Fitting a nanobody to a RelE/ParE family toxin

How does a binder grip a surface that mixes charged, polar and greasy groups? This site on a type II toxin-antitoxin RelE/ParE family toxin from an unclassified Salinisphaera sets arginines and a glutamate beside hydrophobic side chains, across helices and a strand. Burying the greasy parts is favorable, but polar groups stripped of water need new partners.

Target sequence, possibly one domain of the protein: MIYNVYLRRAAERDVVEAQQWYEQQQAGLAAEFNAEFNALMDRLAEAPFLYPQKYRGVRRAVLRRFPFLIWYQVQESRITILACTHGKANPIKLPSRLR

Starting nanobody (VHH): QVQLVESGGRLVQTGGSLRLSCAASGDISSIRIIGWFRQAPGKEREFVAAIYWGIGNAYYADSVAGRFTISRDNAKNTVALQMNSLKPEDTAIYYCAADVSDDDDIRYQYWGQGTQVTVSS

In silico complex, binder last:
Amino acid sequence: MIYNVYLRRAAERDVVEAQQWYEQQQAGLAAEFNAEFNALMDRLAEAPFLYPQKYRGVRRAVLRRFPFLIWYQVQESRITILACTHGKANPIKLPSRLR
Amino acid sequence: QVQLVESGGRLVQTGGSLRLSCAASGDISSIRIIGWFRQAPGKEREFVAAIYWGIGNAYYADSVAGRFTISRDNAKNTVALQMNSLKPEDTAIYYCAADVSDDDDIRYQYWGQGTQVTVSS
């Protein structure tokens, strides 16, 4: 792993909220969501430029099994996760989340 | 109101391995990040590794990347630091610290008393 991955507080809350929602739907589903999220973090740490920019230096990755988008920036040797949003989330609010 | 207790520090030879443990108690639900820091004699305290408590994502100082692994034991409210390929320059007092901040700053408000790791040549 070459890059460290950090989460903004708002992104941490996004992930925890998704975990809680999935666990209420089915026991064990939060663990599956978390495993896929962390596998994506590992992939980003090895290949930070794998996903193209979508908005002024912000890149967008996708989870495979869950309809969530991961918004991130790469700066020097650091990856910052800005948001973890549902694919149907209102796009108008997204720029305020990404600053 | 978080209490942290480190354990596992001891004397090991260069190239050896050691596992440190940090037990958390008190207001566990407030913990955002658990980190390991170290301080060698006459030097400033430096960051080693950290893990997001609720998520499990981890990050490392360049000096230990690839050699150290931080992990959380879900059943015991503990965080471990597995230290492999130890070098004399890893000799230090290792501190566990907890961040409970509610913003983007990481401030580590709570600290353990430390555990000594000594790596002999």
């Amino acid at each position: 792993m070459i890059y460290n991955v950090y989460l903004r507080r708002a992104a941490e809350r996004d992930v925890v909220e998704a975990q809680q929602w999935y666990e209420q739907q089915q026991a064990g589903l939060a663990a599956e969501f978390n495993a896929e999220f962390n596998a994506l973090m590992d992939r980003l740490a090895e290949a930070p430029f794998l996903y193209p920019q979508k908005y002024r230096g912000v890149r967008r990755a996708v989870l495979r099994r869950f309809p969530f988008l991961i918004w991130y920036q790469v700066q020097e040797s650091r990856i910052t996760i800005l948001a973890c949003t549902h694919g149907k989330a209102n796009p108008i609010k997204l720029p305020s989340r990404l600053r | 109101q978080v209490q942290l207790v480190e354990s596992g520090g001891r004397l090991v030879q260069t190239g050896g391995s050691l596992r440190l443990s940090c037990a958390a108690s008190g207001d566990i639900s407030s913990i955002r990040i658990i980190g390991w820091f170290r301080q060698a004699p006459g030097k400033e305290r430096e960051f080693v590794a950290a893990i997001y408590w609720g998520i499990g994502n981890a990050y490392y100082a360049d000096s230990v990347a690839g050699r150290f692994t931080i992990s959380r034991d879900n059943a015991k409210n503990t965080v471990a630091l597995q230290m492999n390929s130890l070098k004399p320059e890893d000799t230090a007092i290792y501190y566990c610290a907890a961040d409970v901040s509610d913003d983007d700053d990481i401030r580590y408000q709570y600290w353990g008393q430390g555990t000594q790791v000594t790596v002999s040549s």

All structures and binding outcomes here are computed, and none is measured. Numbering runs sequentially along each chain, without an antibody scheme. Each candidate carries one or more replacements in the binder and is compared with the parent, the best design so far.

1. Is glycine 54 to leucine better, worse or a tie? Better, by prediction. In the binder's CDR2 loop, Gly54 only grazes target Gln19, whereas leucine packs against Val16 on a target helix. Covering that greasy side chain with another plausibly explains the gain. This candidate becomes the parent.

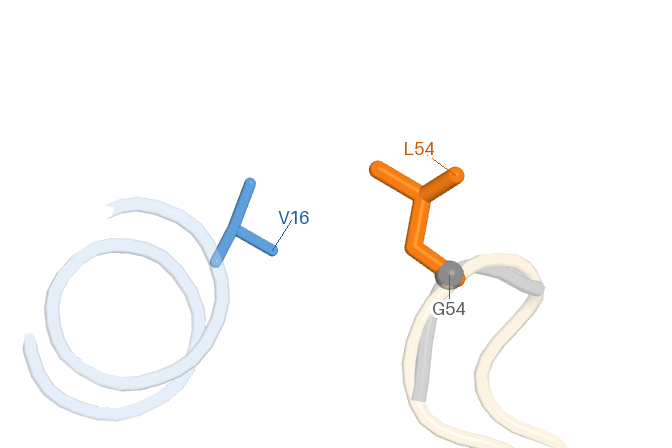
Glycine 54 to leucine beside target Val16, with the old side chain gray, the new one orange and target residues blue. Dashes in these pictures mark polar contacts in a single prediction; some don't hold up in repeat predictions, and the text doesn't count them.

2. How would binding shift with isoleucine 55 to asparagine and tyrosine 59 to serine? It would likely weaken greatly. In the parent's CDR2, Ile55 packs against target Glu12, Val15 and Phe37, and Tyr59 lies on target Asn4 and Tyr6. The candidate has no reliable bound structure. Both replacements give up nonpolar surface, and either could be responsible.

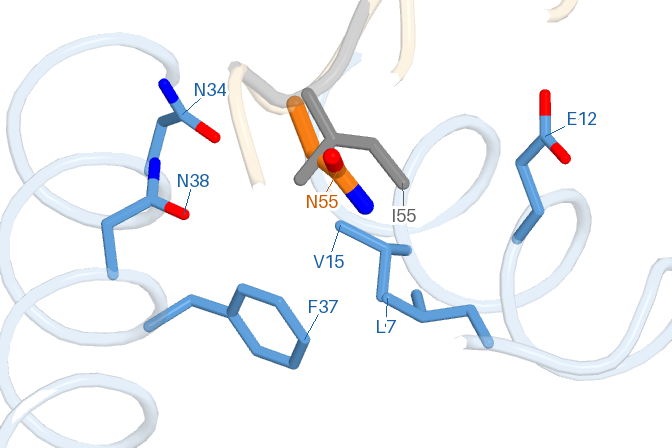
Isoleucine 55 to asparagine, overlaid on the parent's pose, near target Glu12, Val15 and Phe37.

3. What do arginine 32 to threonine and leucine 54 to arginine do to affinity? They probably leave it about unchanged. Arg32 in CDR1 forms a salt bridge with target Glu12 but sits near the like charge of target Arg9. Thr32 instead hydrogen-bonds to Arg9, while Arg54 takes over the Glu12 bridge, still packs on target Val16 and makes a backbone hydrogen bond with target Gln19. Binder Asp99, Ser101 and Asp103 also gain bonds to Arg9. Gains and losses seem to cancel, and the parent stays.

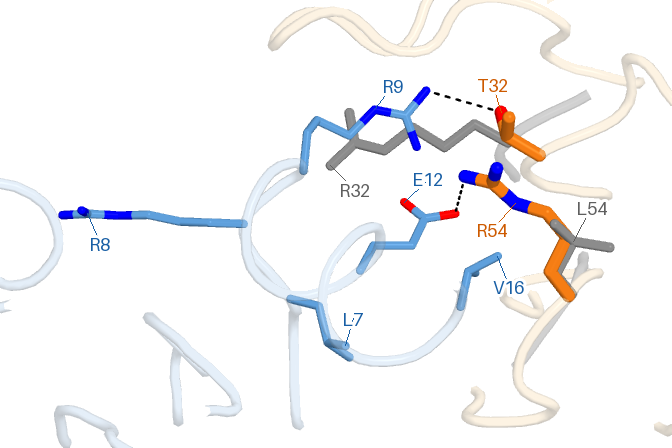
Arginine 32 to threonine and leucine 54 to arginine, with target Arg9, Glu12 and Val16.

4. Would you call aspartate 102 to arginine better, worse or a tie? A predicted tie, so it is not kept. The parent's Asp102, in CDR3, has a backbone hydrogen bond with target Arg13. Arg102 loses it and only brushes target Arg9, while binder Ala65 gains a contact with target Ile2. Tolerating a charge reversal suggests that this side chain contributes little.

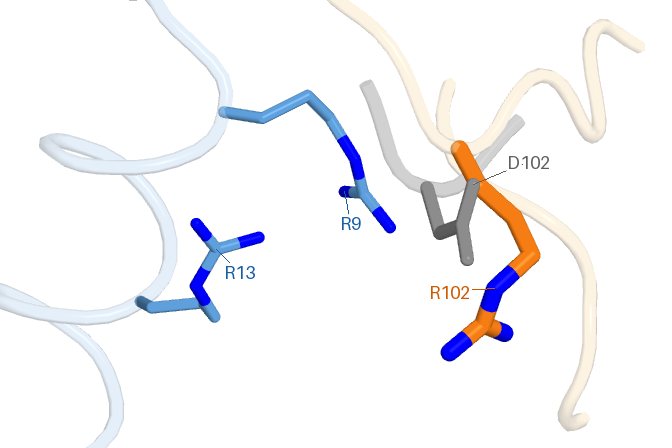
Aspartate 102 to arginine, with target Arg9 and Arg13.

5. What happens to binding with tyrosine 52 to isoleucine and glycine 56 to leucine? It is expected to weaken sharply. In CDR2, Tyr52 hydrogen-bonds to the backbone of target Leu7 and packs on Leu7 and Glu12, while Gly56 just reaches target Asn38. No dependable complex emerges for the candidate. Isoleucine lacks tyrosine's hydroxyl and leucine may strain the loop, but the two effects cannot be separated.

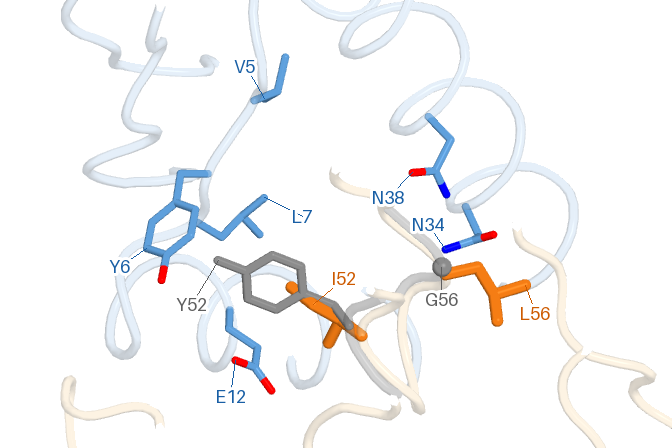
Tyrosine 52 to isoleucine and glycine 56 to leucine, with target Leu7, Glu12 and Asn38.

6. How does affinity respond to glycine 56 to glutamine with aspartate 104 to asparagine? It probably falls a long way. The contacts do not explain this: Gln56 skims target Asn38 as glycine does, and Asn104 in CDR3 keeps aspartate's packing on target Arg8 and its hydrogen bond to the Arg9 backbone. Losing glycine's flexibility, or a negative charge beside those arginines, might be the cost.

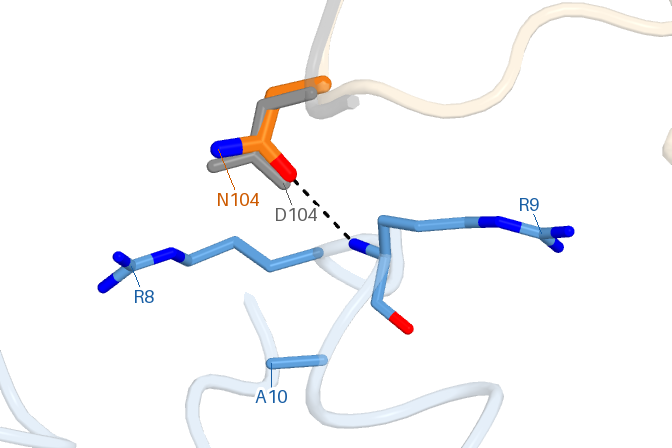
Aspartate 104 to asparagine, with target Arg8, Arg9 and Ala10.

7. Does isoleucine 55 to leucine rate better, worse or level? Worse, as modelled. Leucine still packs on target Glu12 and Val15 and keeps a backbone hydrogen bond with Asn38, but it loses the packing on Phe37 and the backbone bond with Asn34. Since the two side chains are isomers, this pocket appears to care about shape as well as greasiness.

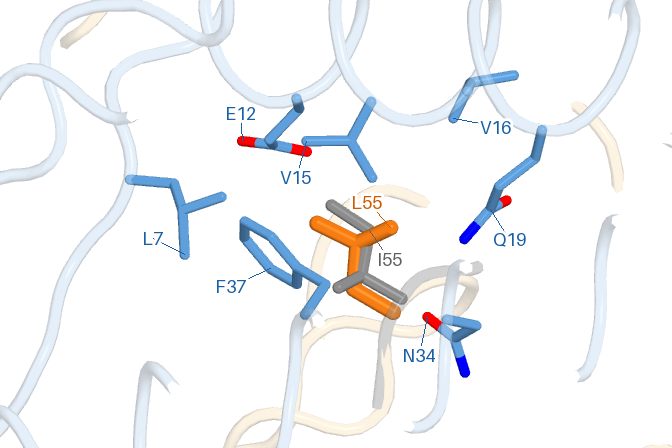
Isoleucine 55 to leucine, with target Glu12, Val15, Asn34 and Phe37.

8. How would binding shift if isoleucine 55 to leucine came with tyrosine 59 to aspartate? It would likely weaken severely. The model cannot place this candidate with confidence. Leu55 alone costs less, which points to added harm at binder position 59, where a small charged group replaces the ring lying against target Asn4 and Tyr6.

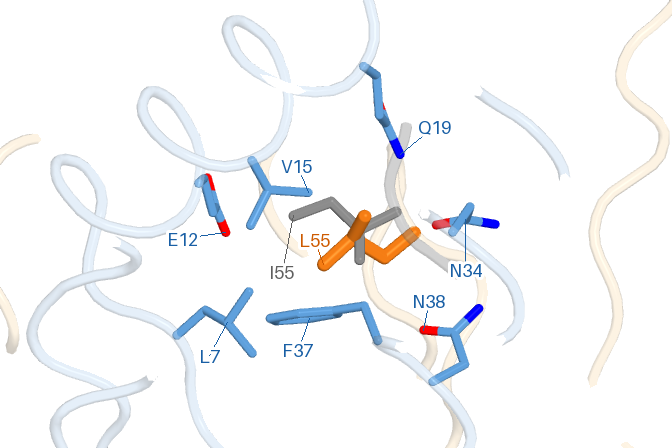
Isoleucine 55 to leucine in the paired candidate, with target Glu12, Val15 and Phe37.

9. How does isoleucine 55 to tyrosine change affinity? It probably lowers it greatly. Isoleucine fits among target Glu12, Val15 and Phe37, but with tyrosine the binder finds no convincing pose. The long, rigid ring is presumably too much for that space.

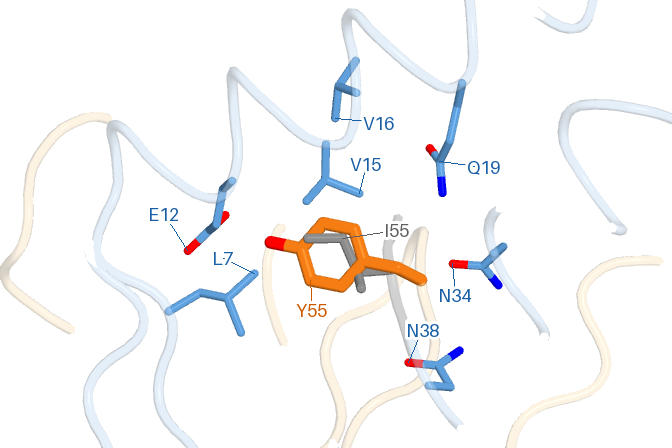
Isoleucine 55 to tyrosine, with target Leu7, Glu12 and Val15.

10. Are arginine 32 to asparagine and tyrosine 52 to arginine together better, worse or a tie? Far worse, in the prediction. The pair removes Arg32's salt bridge to target Glu12 and the ring and hydroxyl that Tyr52 presents to target Leu7. No trustworthy complex results, so the new arginine seems unable to make up the loss.

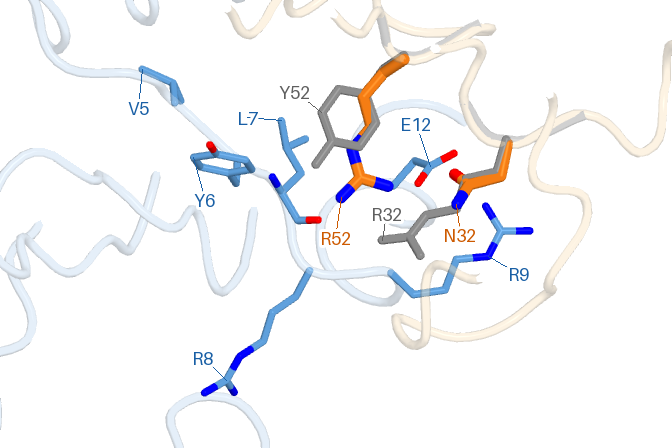
Arginine 32 to asparagine and tyrosine 52 to arginine, overlaid on the parent's pose, with target Leu7, Arg9 and Glu12.

11. Where would binding go with arginine 32 to asparagine alone? It would likely weaken drastically. The pose is again uncertain, so this replacement could by itself account for candidate 10. Asparagine is short and neutral and cannot form a salt bridge with target Glu12. Candidate 3 may survive losing Arg32 because its Arg54 supplies that bridge, though threonine could also simply suit the position better.

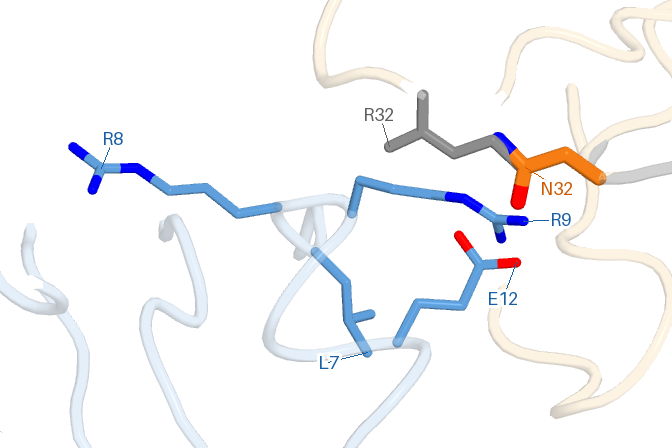
Arginine 32 to asparagine, overlaid on the parent's pose, with target Arg9 and Glu12.

12. What do serine 101 to threonine and aspartate 104 to tyrosine do to affinity? They probably reduce it steeply. In the parent's CDR3, Ser101 hardly meets target Arg9, while Asp104 packs on target Arg8 and bonds to the Arg9 backbone. The candidate cannot be positioned reliably. Trading a small acid for a bulky ring is a plausible cause, but threonine may share the blame.

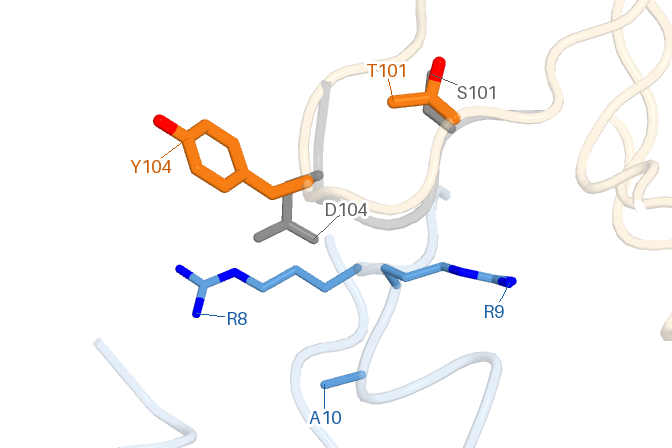
Serine 101 to threonine and aspartate 104 to tyrosine, overlaid on the parent's pose, with target Arg8 and Arg9.

13. Is isoleucine 55 to proline a gain, a loss or a tie? A large predicted loss. Proline keeps the backbone hydrogen bonds with target Asn34 and Asn38, retains Phe37 and touches Leu7, but leaves Glu12 and Val15. Binder Asn57 also loses its packing on target Leu7. The ring probably underfills the pocket and may distort the loop.

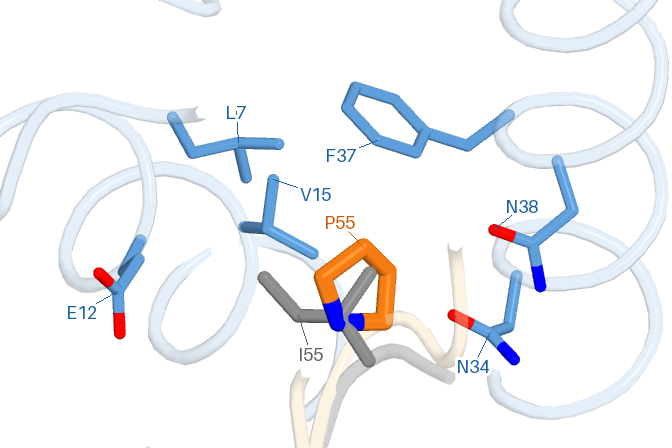
Isoleucine 55 to proline, with target Leu7, Glu12, Val15 and Phe37.

14. How would binding shift with serine 101 to lysine? It would likely weaken a great deal. Serine makes only glancing contact with target Arg9, yet lysine leaves the binder without a credible pose. A long, positive side chain may be repelled by that arginine or may disturb the shape of CDR3.

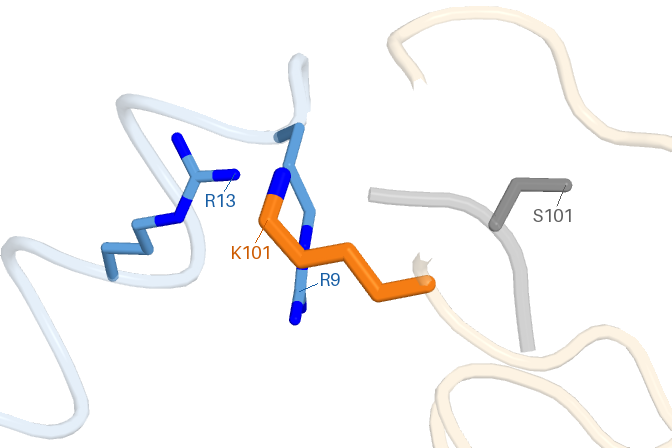
Serine 101 to lysine, overlaid on the parent's pose, with target Arg9 and Arg13.

15. How does affinity change with tyrosine 52 to lysine and isoleucine 55 to valine? It probably drops sharply. No firm bound structure emerges. Lysine cannot reproduce tyrosine's flat packing on target Leu7 and Glu12, and valine shortens the side chain facing target Val15 and Phe37. Each candidate lacking Tyr52 has fared badly, but always with a second replacement, so its role remains an inference.

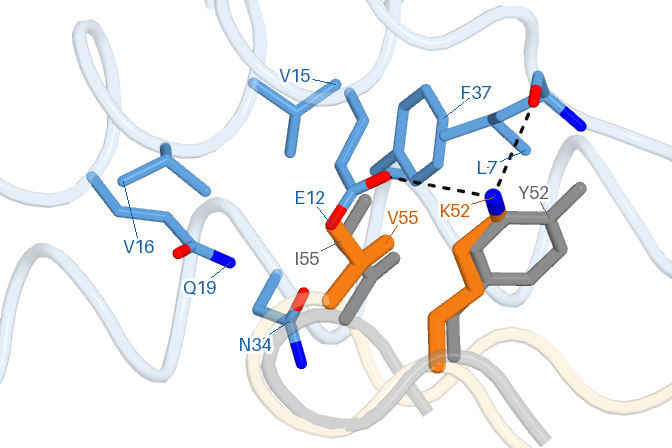
Tyrosine 52 to lysine and isoleucine 55 to valine, with target Leu7, Glu12, Val15 and Phe37.

16. Does aspartate 103 to alanine come out better, worse or even? Worse, by computation. Both side chains sit at the fringe of target Arg9, so direct contacts offer no explanation. The CDR3 aspartate may help through longer-range attraction to the target's arginines.

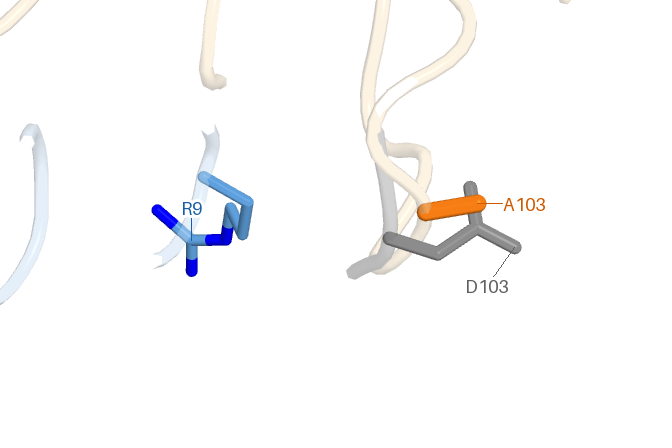
Aspartate 103 to alanine, with target Arg9.

17. What would aspartate 102 to valine do to binding? It would probably make little difference, and the parent stays. The backbone hydrogen bond with target Arg13 goes, and valine only grazes target Arg9 and Arg13. With acidic, basic and greasy side chains faring alike, binder position 102 looks permissive.

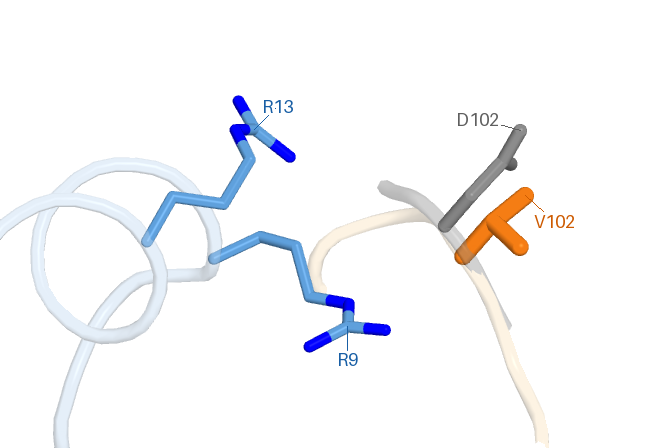
Aspartate 102 to valine, with target Arg9 and Arg13.

18. How does serine 101 to arginine change affinity? It probably lowers it greatly. The light contact with target Arg9 gives way to an unresolved pose, as with lysine. Both replacements add length and positive charge, so crowding and repulsion remain equally plausible.

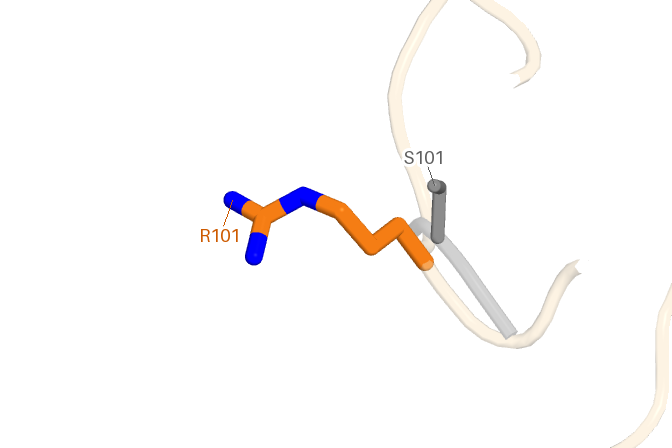
Serine 101 to arginine, overlaid on the parent's pose, with no target residue close enough to be drawn.

19. Are isoleucine 55 to valine and asparagine 57 to threonine better, worse or a tie? Better, by prediction. Valine keeps the packing on target Glu12, Val15 and Phe37 and adds Leu7, retaining the backbone hydrogen bond with Asn38 but not Asn34. In the same loop, Asn57 bonds to the backbone of target Val5 and packs on Leu7; threonine packs on both and hydrogen-bonds to target Asn38 instead. The two compact, branched side chains seem to fit well together, though neither can be credited alone. Both are kept.

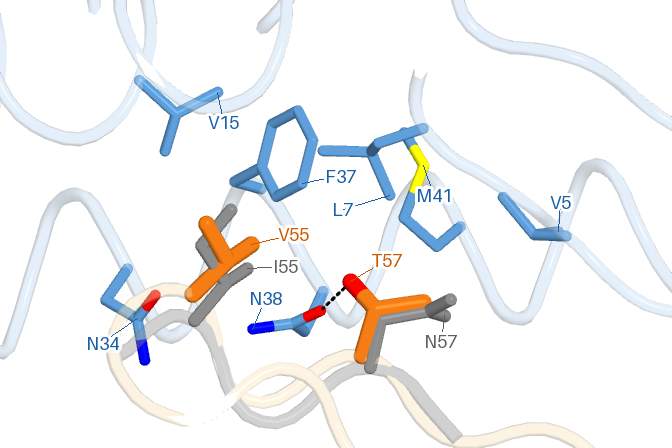
Isoleucine 55 to valine and asparagine 57 to threonine, with target Val5, Leu7, Val15, Phe37 and Asn38.

Candidate 19 is the best design overall, carrying glycine 54 to leucine, isoleucine 55 to valine and asparagine 57 to threonine. Its modelled interface is confident, and it is predicted to bind far better than the starting nanobody.

Final sequence: QVQLVESGGRLVQTGGSLRLSCAASGDISSIRIIGWFRQAPGKEREFVAAIYWLVGTAYYADSVAGRFTISRDNAKNTVALQMNSLKPEDTAIYYCAADVSDDDDIRYQYWGQGTQVTVSS

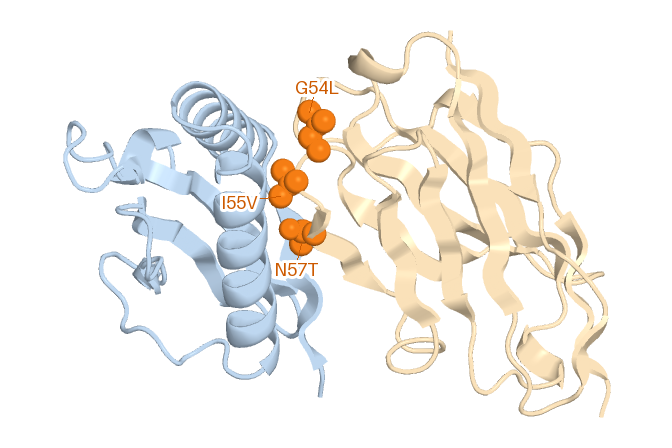
The whole final complex, with the target pale blue, the binder pale orange and side chains that differ from the start as orange spheres.

What does this target want from a binder? The predictions favor a closely fitted CDR2. That means leucine at binder position 54 to cover target Val16, and at 55 a residue branched near the backbone, isoleucine or valine, against target Val15 and Phe37. Valine does best with Thr57, which offers nonpolar surface to target Val5 and Leu7 and a hydroxyl to Asn38. Binder Tyr52 and Tyr59 appear worth keeping along the target strand, where framework Tyr60 adds a backbone hydrogen bond with target Asn4.

Around the charged patch, the predictions favor a positive partner for target Glu12, supplied by binder Arg32, and an acidic CDR3 facing target Arg8 and Arg9. Binder Asp103 seems useful, as does Asp104 on less direct evidence. Asp102 forms salt bridges with target Arg9 and Arg13 in the final model, yet tolerates replacement in the earlier parent.

The predictions disfavor leucine, tyrosine or proline at binder position 55, asparagine at 32, and lysine or arginine at 101. Replacing Gly56 also looks risky, although it is never changed on its own.